# Mutating a nanobody against a DUF2513 protein

The target is a DUF2513 domain-containing protein from Flavobacteriales.

Target sequence: MENLNKKWDALIKKLEKQFDDEMTLKGILYLIGIQELNFESYRFSREEKLDVLHVATCKVLCSFGYYKFDSIDEDGWPHFTELKAVKNLTENQQGLLMQEAILKYLA

Starting nanobody, numbered sequentially: EVQLLESGGGLVQPGGSLRLSCAASGFTFRRSAMSWVRQAPGKGPEWVSGIMARTGSTYYARSVEGRFTISRDNSKNTLYLQMNSLRAEDTAVYYCAKLEGFFLFNYPGGIEHRGQGTLVTVSS

Co-folded model of the target and the binder:
Amino acid sequence: MENLNKKWDALIKKLEKQFDDEMTLKGILYLIGIQELNFESYRFSREEKLDVLHVATCKVLCSFGYYKFDSIDEDGWPHFTELKAVKNLTENQQGLLMQEAILKYLA
Amino acid sequence: EVQLLESGGGLVQPGGSLRLSCAASGFTFRRSAMSWVRQAPGKGPEWVSGIMARTGSTYYARSVEGRFTISRDNSKNTLYLQMNSLRAEDTAVYYCAKLEGFFLFNYPGGIEHRGQGTLVTVSS
């Protein structure tokens, strides 16, 4: 708990300095998602950003056993299979899981 | 202008089934994540199910897991909710909506951009 909070705060401070802007969990996930999609010049609509965030969420949770990568469809979007239900965790547990997963992904 | 028209509700006995439809227009349906939200009489809105546009992943509230199935047909701009093993507590007005805002597996139950809804009554 304490170690996770310190690591998370350090990551946020580092990213805010790098991007000269406020950085949130959602913002970090968006950056991860655009990296994973690797589209060259694609701008995402507001609606499409939800899918980008979803890709990032699934990807970082793969190493924690919640999702498995399946395939990339004809439009270049990755698809994942849910292996364990995240909704069975409390809201606090989900938040801690996401922080830990993001930290591991970016390590 | 976003337009959503729900249909398929009705009176059904416990254990029965219904399939709801939602005709969508005024936005790029195939690129939009969609959801079903319900509101029982005298209660606040409750998120029921969601479907991602590009990944195709589906999610359900615990209260309906295993009984309801969300699906979409992008060629018809139509969202569906197959409701099986219906219970009295499923009685509500059901709305389809565009998913707006990010979630960590818990969507807010707002009703800002929804149709008129379709009434489902499960009576025993």

All structures and binding effects described here are computed predictions, not measurements.

## The CDR loops and the target's acidic helix

Trial 1. How would the binder fare with R31K, A53G and S57A?

Prediction: Likely worse than the starting design, our first baseline. Binder R31 forms a salt bridge with target E48, A53's backbone hydrogen-bonds to target D51, and S57 grazes target H54 and F80. The variant has no reliable bound model, though glycine may make CDR2 too flexible.

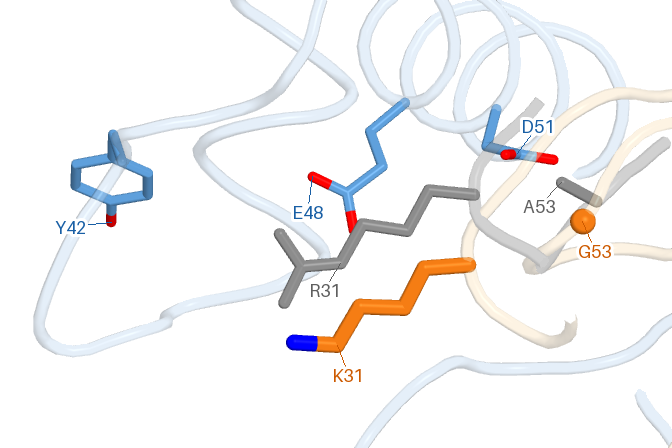
R31K and A53G near target E48 and D51, with old side chains gray, new ones orange and target residues blue. Each close-up shows one of several predicted models, with close polar atoms joined by dashes; the text counts only contacts that most of the models share.

Trial 2. Do R54N and N106L strengthen or weaken binding?

Prediction: They weaken it, leaving the binder's placement uncertain. Binder R54 pairs with target E48 and lies against D51 and W77, a reach asparagine probably lacks. Leucine cannot reproduce N106's hydrogen bond to target Q94.

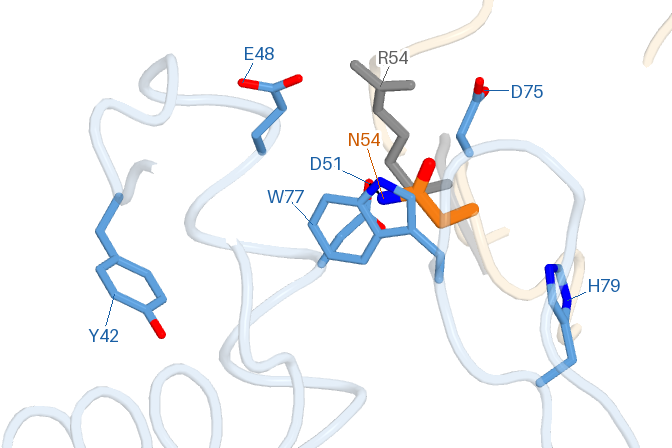
R54N near target E48, D51 and W77.

Trial 3. Are A53K, K98Y and F102N together positive, negative or null for affinity?

Prediction: Negative, most likely. No convincing complex emerges. The mutations remove the charge that pairs binder K98 with target E47 and the ring that meets target K26, L29 and L53. Either loss could matter.

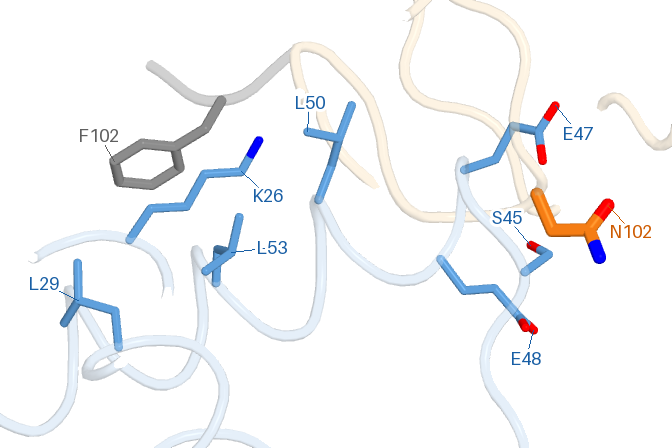
F102N overlaid on the baseline pose, near target K26, L29 and L53.

Trial 4. Does the binder gain or lose affinity with S32R, A33V and K98G?

Prediction: It loses affinity and finds no clear placement. Binder S32 and K98 both touch target E47, while A33 brushes target L50. Arginine at 32 apparently cannot replace the salt bridge lost at 98.

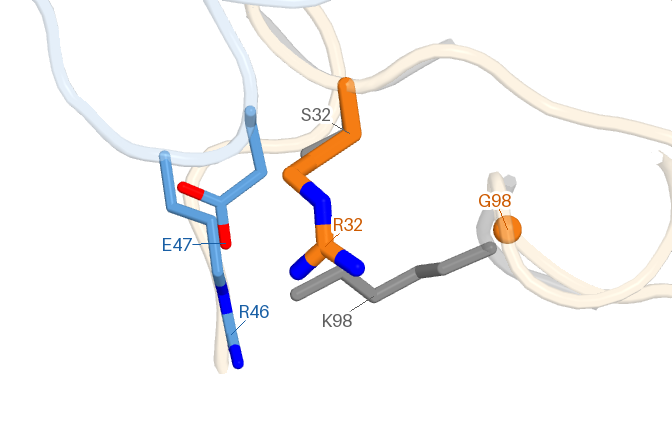
S32R and K98G overlaid on the baseline pose, near target R46 and E47.

Trial 5. Is binding tighter or looser with S32R, F105L and N106D?

Prediction: Looser, with no dependable structure. Binder F105 nestles among target T57, L61, Y67 and V86. Leucine may fill that largely hydrophobic patch less well, but the new charges could also contribute.

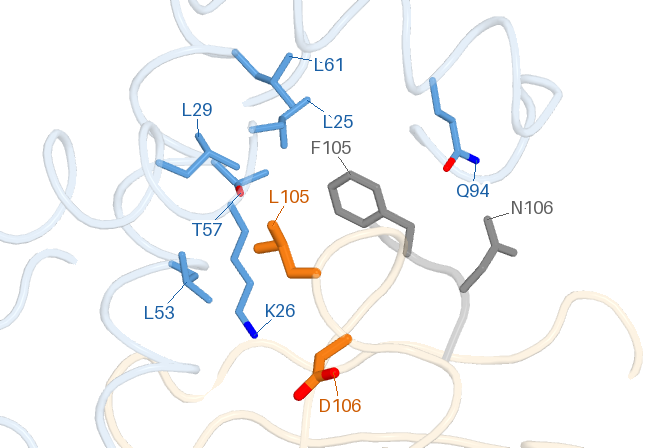
F105L and N106D overlaid on the baseline pose, near target T57, L61 and Q94.

## CDR3 and the hydrophobic surface

Trial 6. How would S57A with G101D compare with the baseline?

Prediction: Likely on par, so neither is kept. Binder D101 gains a salt bridge to target K26, while A57 only skims target H54. The cost of stripping water from the charges may cancel the bridge's benefit.

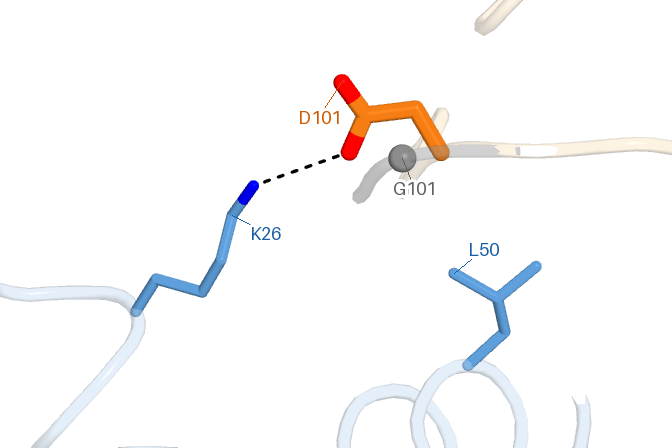
G101D near target K26 and L50.

Trial 7. Do A53V, Y59F and F105I strengthen or weaken binding?

Prediction: They weaken it, and the bound arrangement is unresolved. Binder Y59 loses the hydroxyl that can hydrogen-bond to target H54 and Y67. Branched side chains may also fit poorly at 53, beside target D51, and in place of the flat ring at 105.

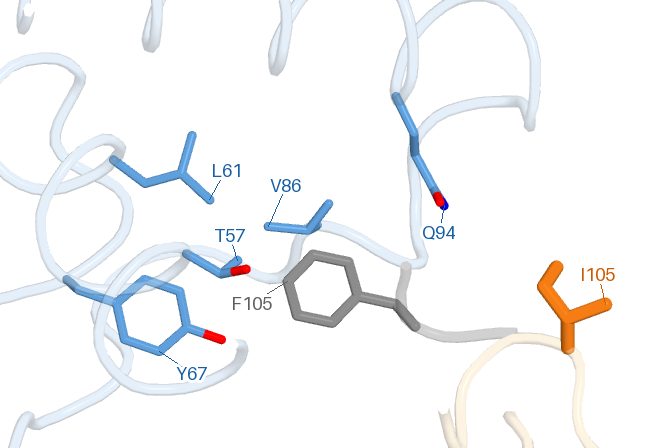
F105I overlaid on the baseline pose, near target T57, L61, Y67 and V86.

Trial 8. Is G56R with F102W positive, negative or null for affinity?

Prediction: Positive, most likely, and this becomes the baseline. Binder R56 reaches target H79, where glycine had no lasting contact. W102 keeps target K26, L29 and L53 and adds L25. Both larger side chains plausibly bury more surface, so neither gets sole credit.

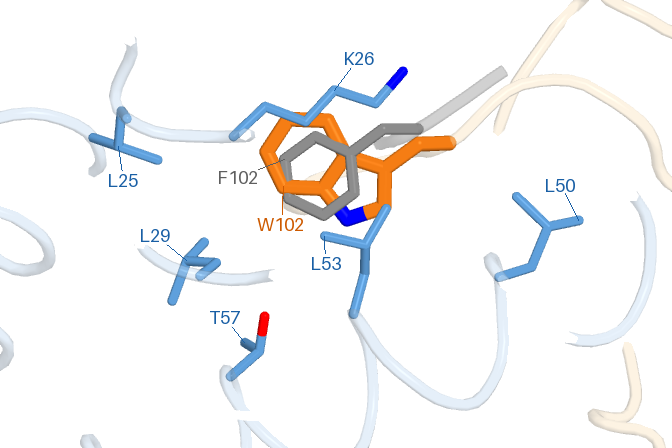
F102W near target L25, K26, L29 and L53.

## CDR2 around target D51 and H54

Trial 9. Does the binder gain or lose affinity with M52N, A53Y and R54V?

Prediction: It loses a great deal, with no credible complex. Binder M52 rests against target L50, D51 and H54, and R54 bridges to target E48 and D75 in this baseline. Shorter replacements probably leave gaps, while tyrosine may crowd position 53.

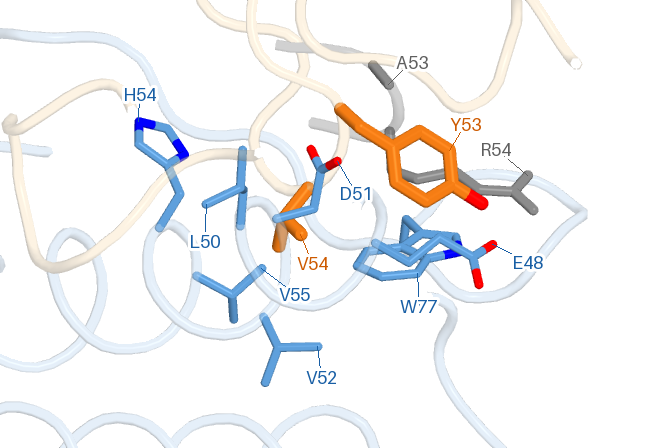
R54V and A53Y overlaid on the baseline pose, near target E48, D51 and W77.

Trial 10. Is binding tighter or looser with S32H, R54N and F105Q?

Prediction: Far looser, and the binder cannot be placed reliably. Small or nonaromatic polar groups now replace binder R54, beside target W77, and F105, beside target L61, V86 and M98. That may undermine separate anchors at once.

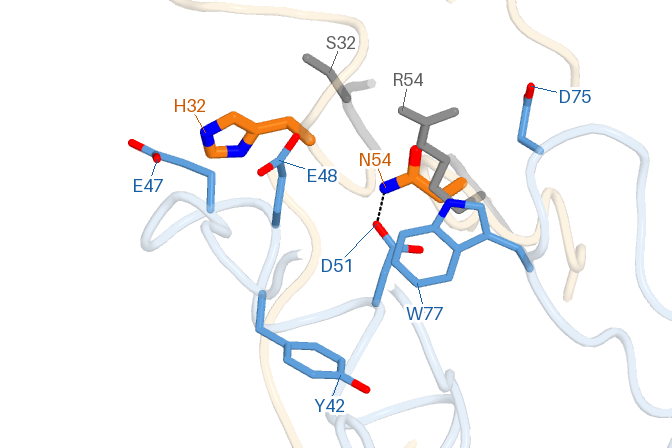
R54N and S32H near target E47, E48, D75 and W77.

Trial 11. How would the binder fare with S32T, S57D and Y59F?

Prediction: Likely on par, so the baseline stays. Binder T32 still touches target E47. F59 stays against target H54 but loses the hydrogen bonds to it and Y67, while binder D57 gains one to H54. Binder T55 trades its bond to target H54 for one to D51. Binder R56 loses target H79, and binder E100 its salt bridge to target R46. Gains and losses seem to balance.

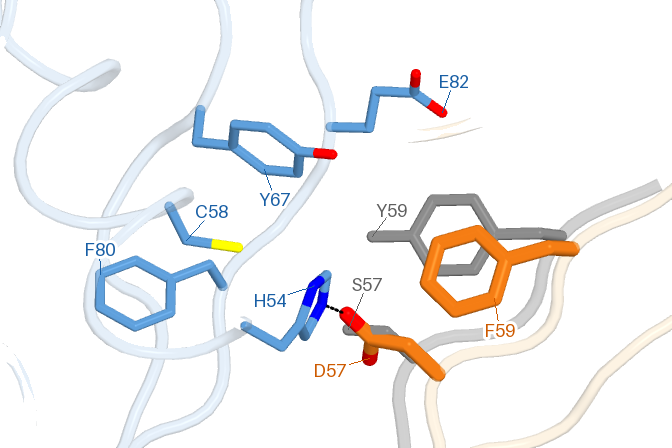
Y59F and S57D near target H54, Y67 and F80.

Trial 12. Do Y59G, N106I and E112L strengthen or weaken binding?

Prediction: They weaken it sharply, and no trustworthy model results. Unlike phenylalanine, glycine at 59 removes the ring lying against target H54. Binder E112 also gives up the charge that pairs with target R46. N106 only grazes target Q94, so has less to lose.

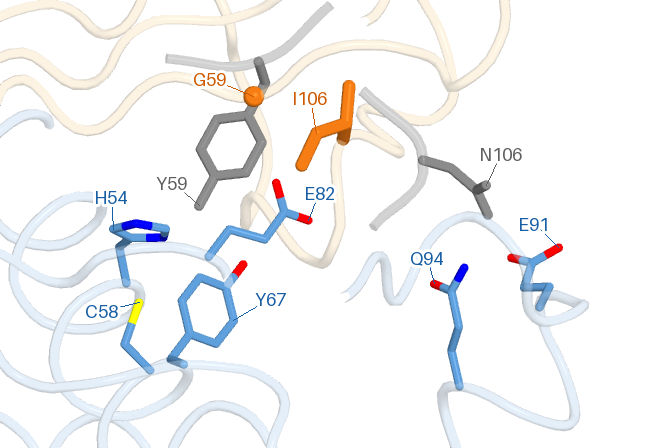
Y59G and N106I near target H54, Y67 and Q94.

Trial 13. Is S32Y with S57L positive, negative or null for affinity?

Prediction: Strongly negative, most likely. Binder S32 sits against target E47, and S57 skirts target H54 and F80. Without a settled structure, crowding is only an inference, but it fits the tolerance of smaller replacements in trial 11.

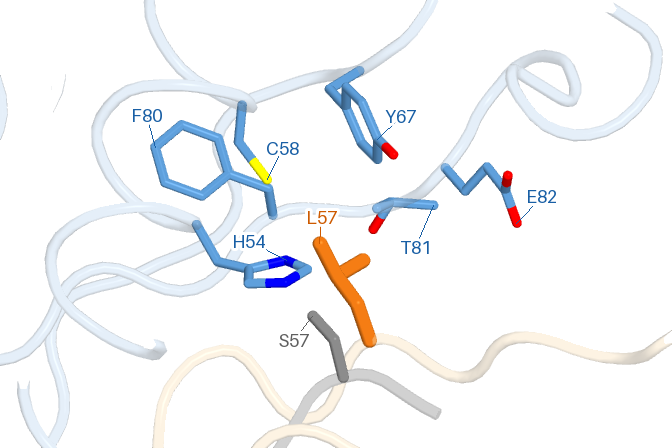
S57L near target H54 and F80.

Trial 14. Does the binder gain or lose affinity with R54Q, T55R and N106Y?

Prediction: It loses heavily, and its position is unclear. Glutamine cannot keep R54's salt bridges. Binder T55 hydrogen-bonds to target H54 and, through backbone bonds, to D51 and H79, a snug network that a long arginine may disrupt.

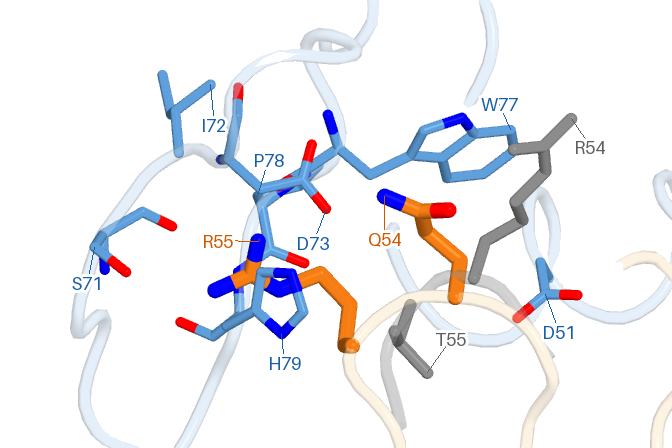
R54Q and T55R overlaid on the baseline pose, near target D51, W77 and H79.

Trial 15. Is binding tighter or looser with M52F, R54Y and G109S?

Prediction: Far tighter, making this the baseline. Binder F52 meets target L50, D51 and H54, as methionine did. Y54 gives up the salt bridges but hydrogen-bonds to target E48 and retains the D51 and W77 contacts. Binder S109 makes no lasting contact, and E112 loses its bridge to target R46. The rings may fit more closely, though the contacts alone do not explain so large a gain.

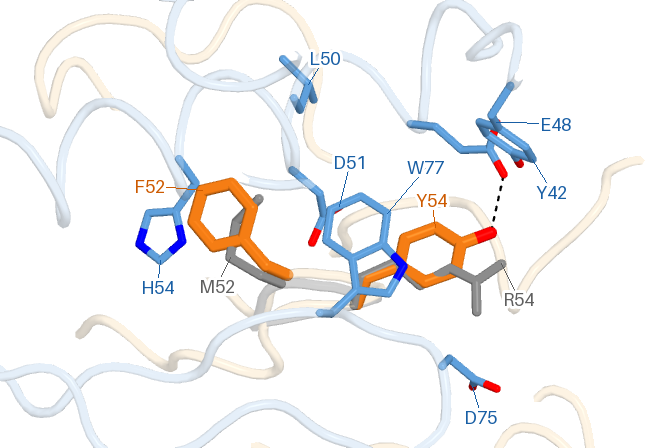
R54Y and M52F near target E48, L50, D51, H54 and W77.

## The CDR1 and CDR3 flanks

Trial 16. How would the binder fare with R31D, Y54R and N106D?

Prediction: Likely better, and all are carried forward. Binder R54 recovers its salt bridges to target E48 and D75. Binder D31 hydrogen-bonds to target S45 but replaces an attraction to E48 with a like charge. Position 106, previously without a stable contact, now puts an acid near target E91. The restored arginine may outweigh these repulsions, although it is not tested alone.

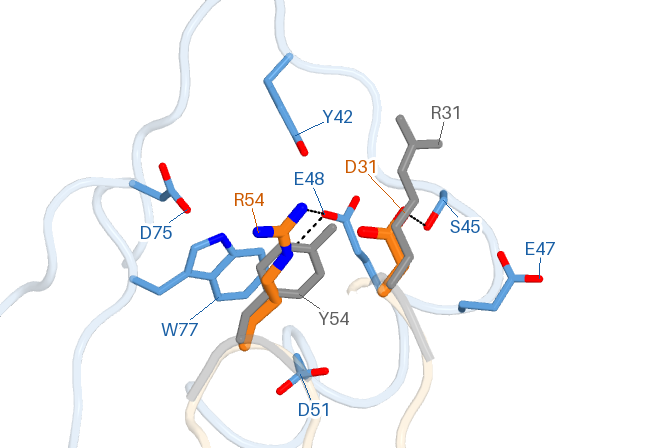
Y54R and R31D near target S45, E48 and D75.

Trial 17. Do A33L, F103L and L104Y strengthen or weaken binding?

Prediction: They weaken it greatly. Binder L33 gains packing against target L50, but position 103 loses target L25 and 104 loses target M98, leaving both with glancing contacts. Binder S32 parts from target E47, and W102 from target L53. At target H54, binder S57 takes over T55's hydrogen bond and both add packing. These gains apparently cannot offset the loosened hydrophobic contacts of CDR3.

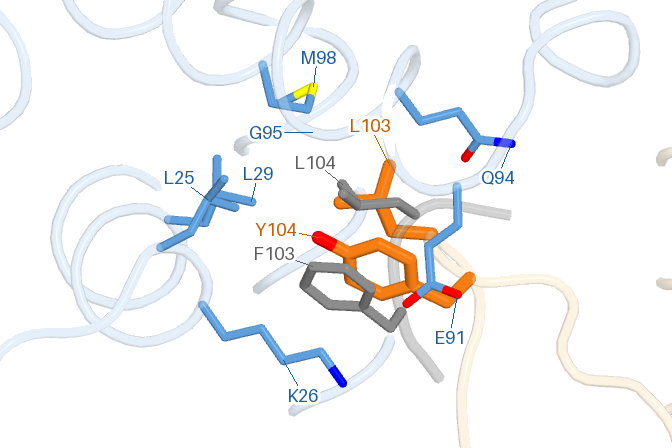
L104Y and F103L near target L25, Q94 and M98.

## The whole interface

The best design comes from trial 16 and is predicted to bind far better than the start. It carries R31D, M52F, G56R, F102W, N106D and G109S.

Final sequence: EVQLLESGGGLVQPGGSLRLSCAASGFTFRDSAMSWVRQAPGKGPEWVSGIFARTRSTYYARSVEGRFTISRDNSKNTLYLQMNSLRAEDTAVYYCAKLEGWFLFDYPSGIEHRGQGTLVTVSS

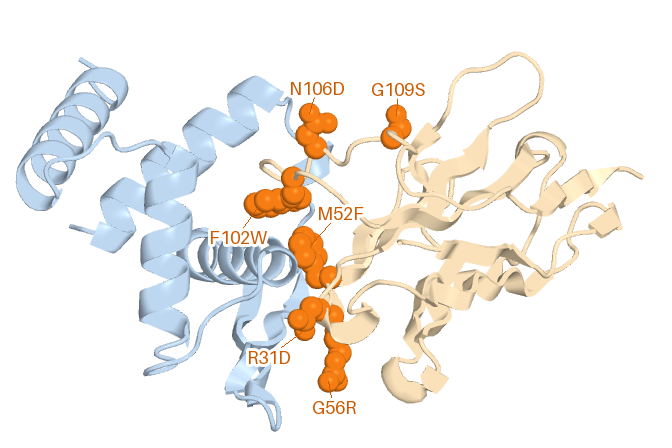
The final complex, with the target pale blue, the binder pale orange and side chains that differ from the start as orange spheres.

In CDR2, the predictions favor a hydrophobic residue at 52, phenylalanine in the best design, and arginine or tyrosine at 54 to span target E48, D51 and W77. They favor keeping compact A53 and T55 for hydrogen bonds to target D51, R56 against target H79, and a ring at 59 against target H54.

In CDR3, they favor K98 opposite target E47, followed by a hydrophobic stretch: W102 on target L50 and L53, F103 on L25, L104 on M98, and F105 among T57, L61, Y67 and V86. The binder's framework residues Y60, R62 and E65 add polar contacts around target K87 and N88.

The predictions disfavor bulk at binder positions 32, 53, 55 and 57, shorter side chains at 54, and removing the aromatic rings. Because every trial combines mutations, these preferences remain inferences. Overall, preserving close packing looks like a better guide to predicted affinity than adding salt bridges.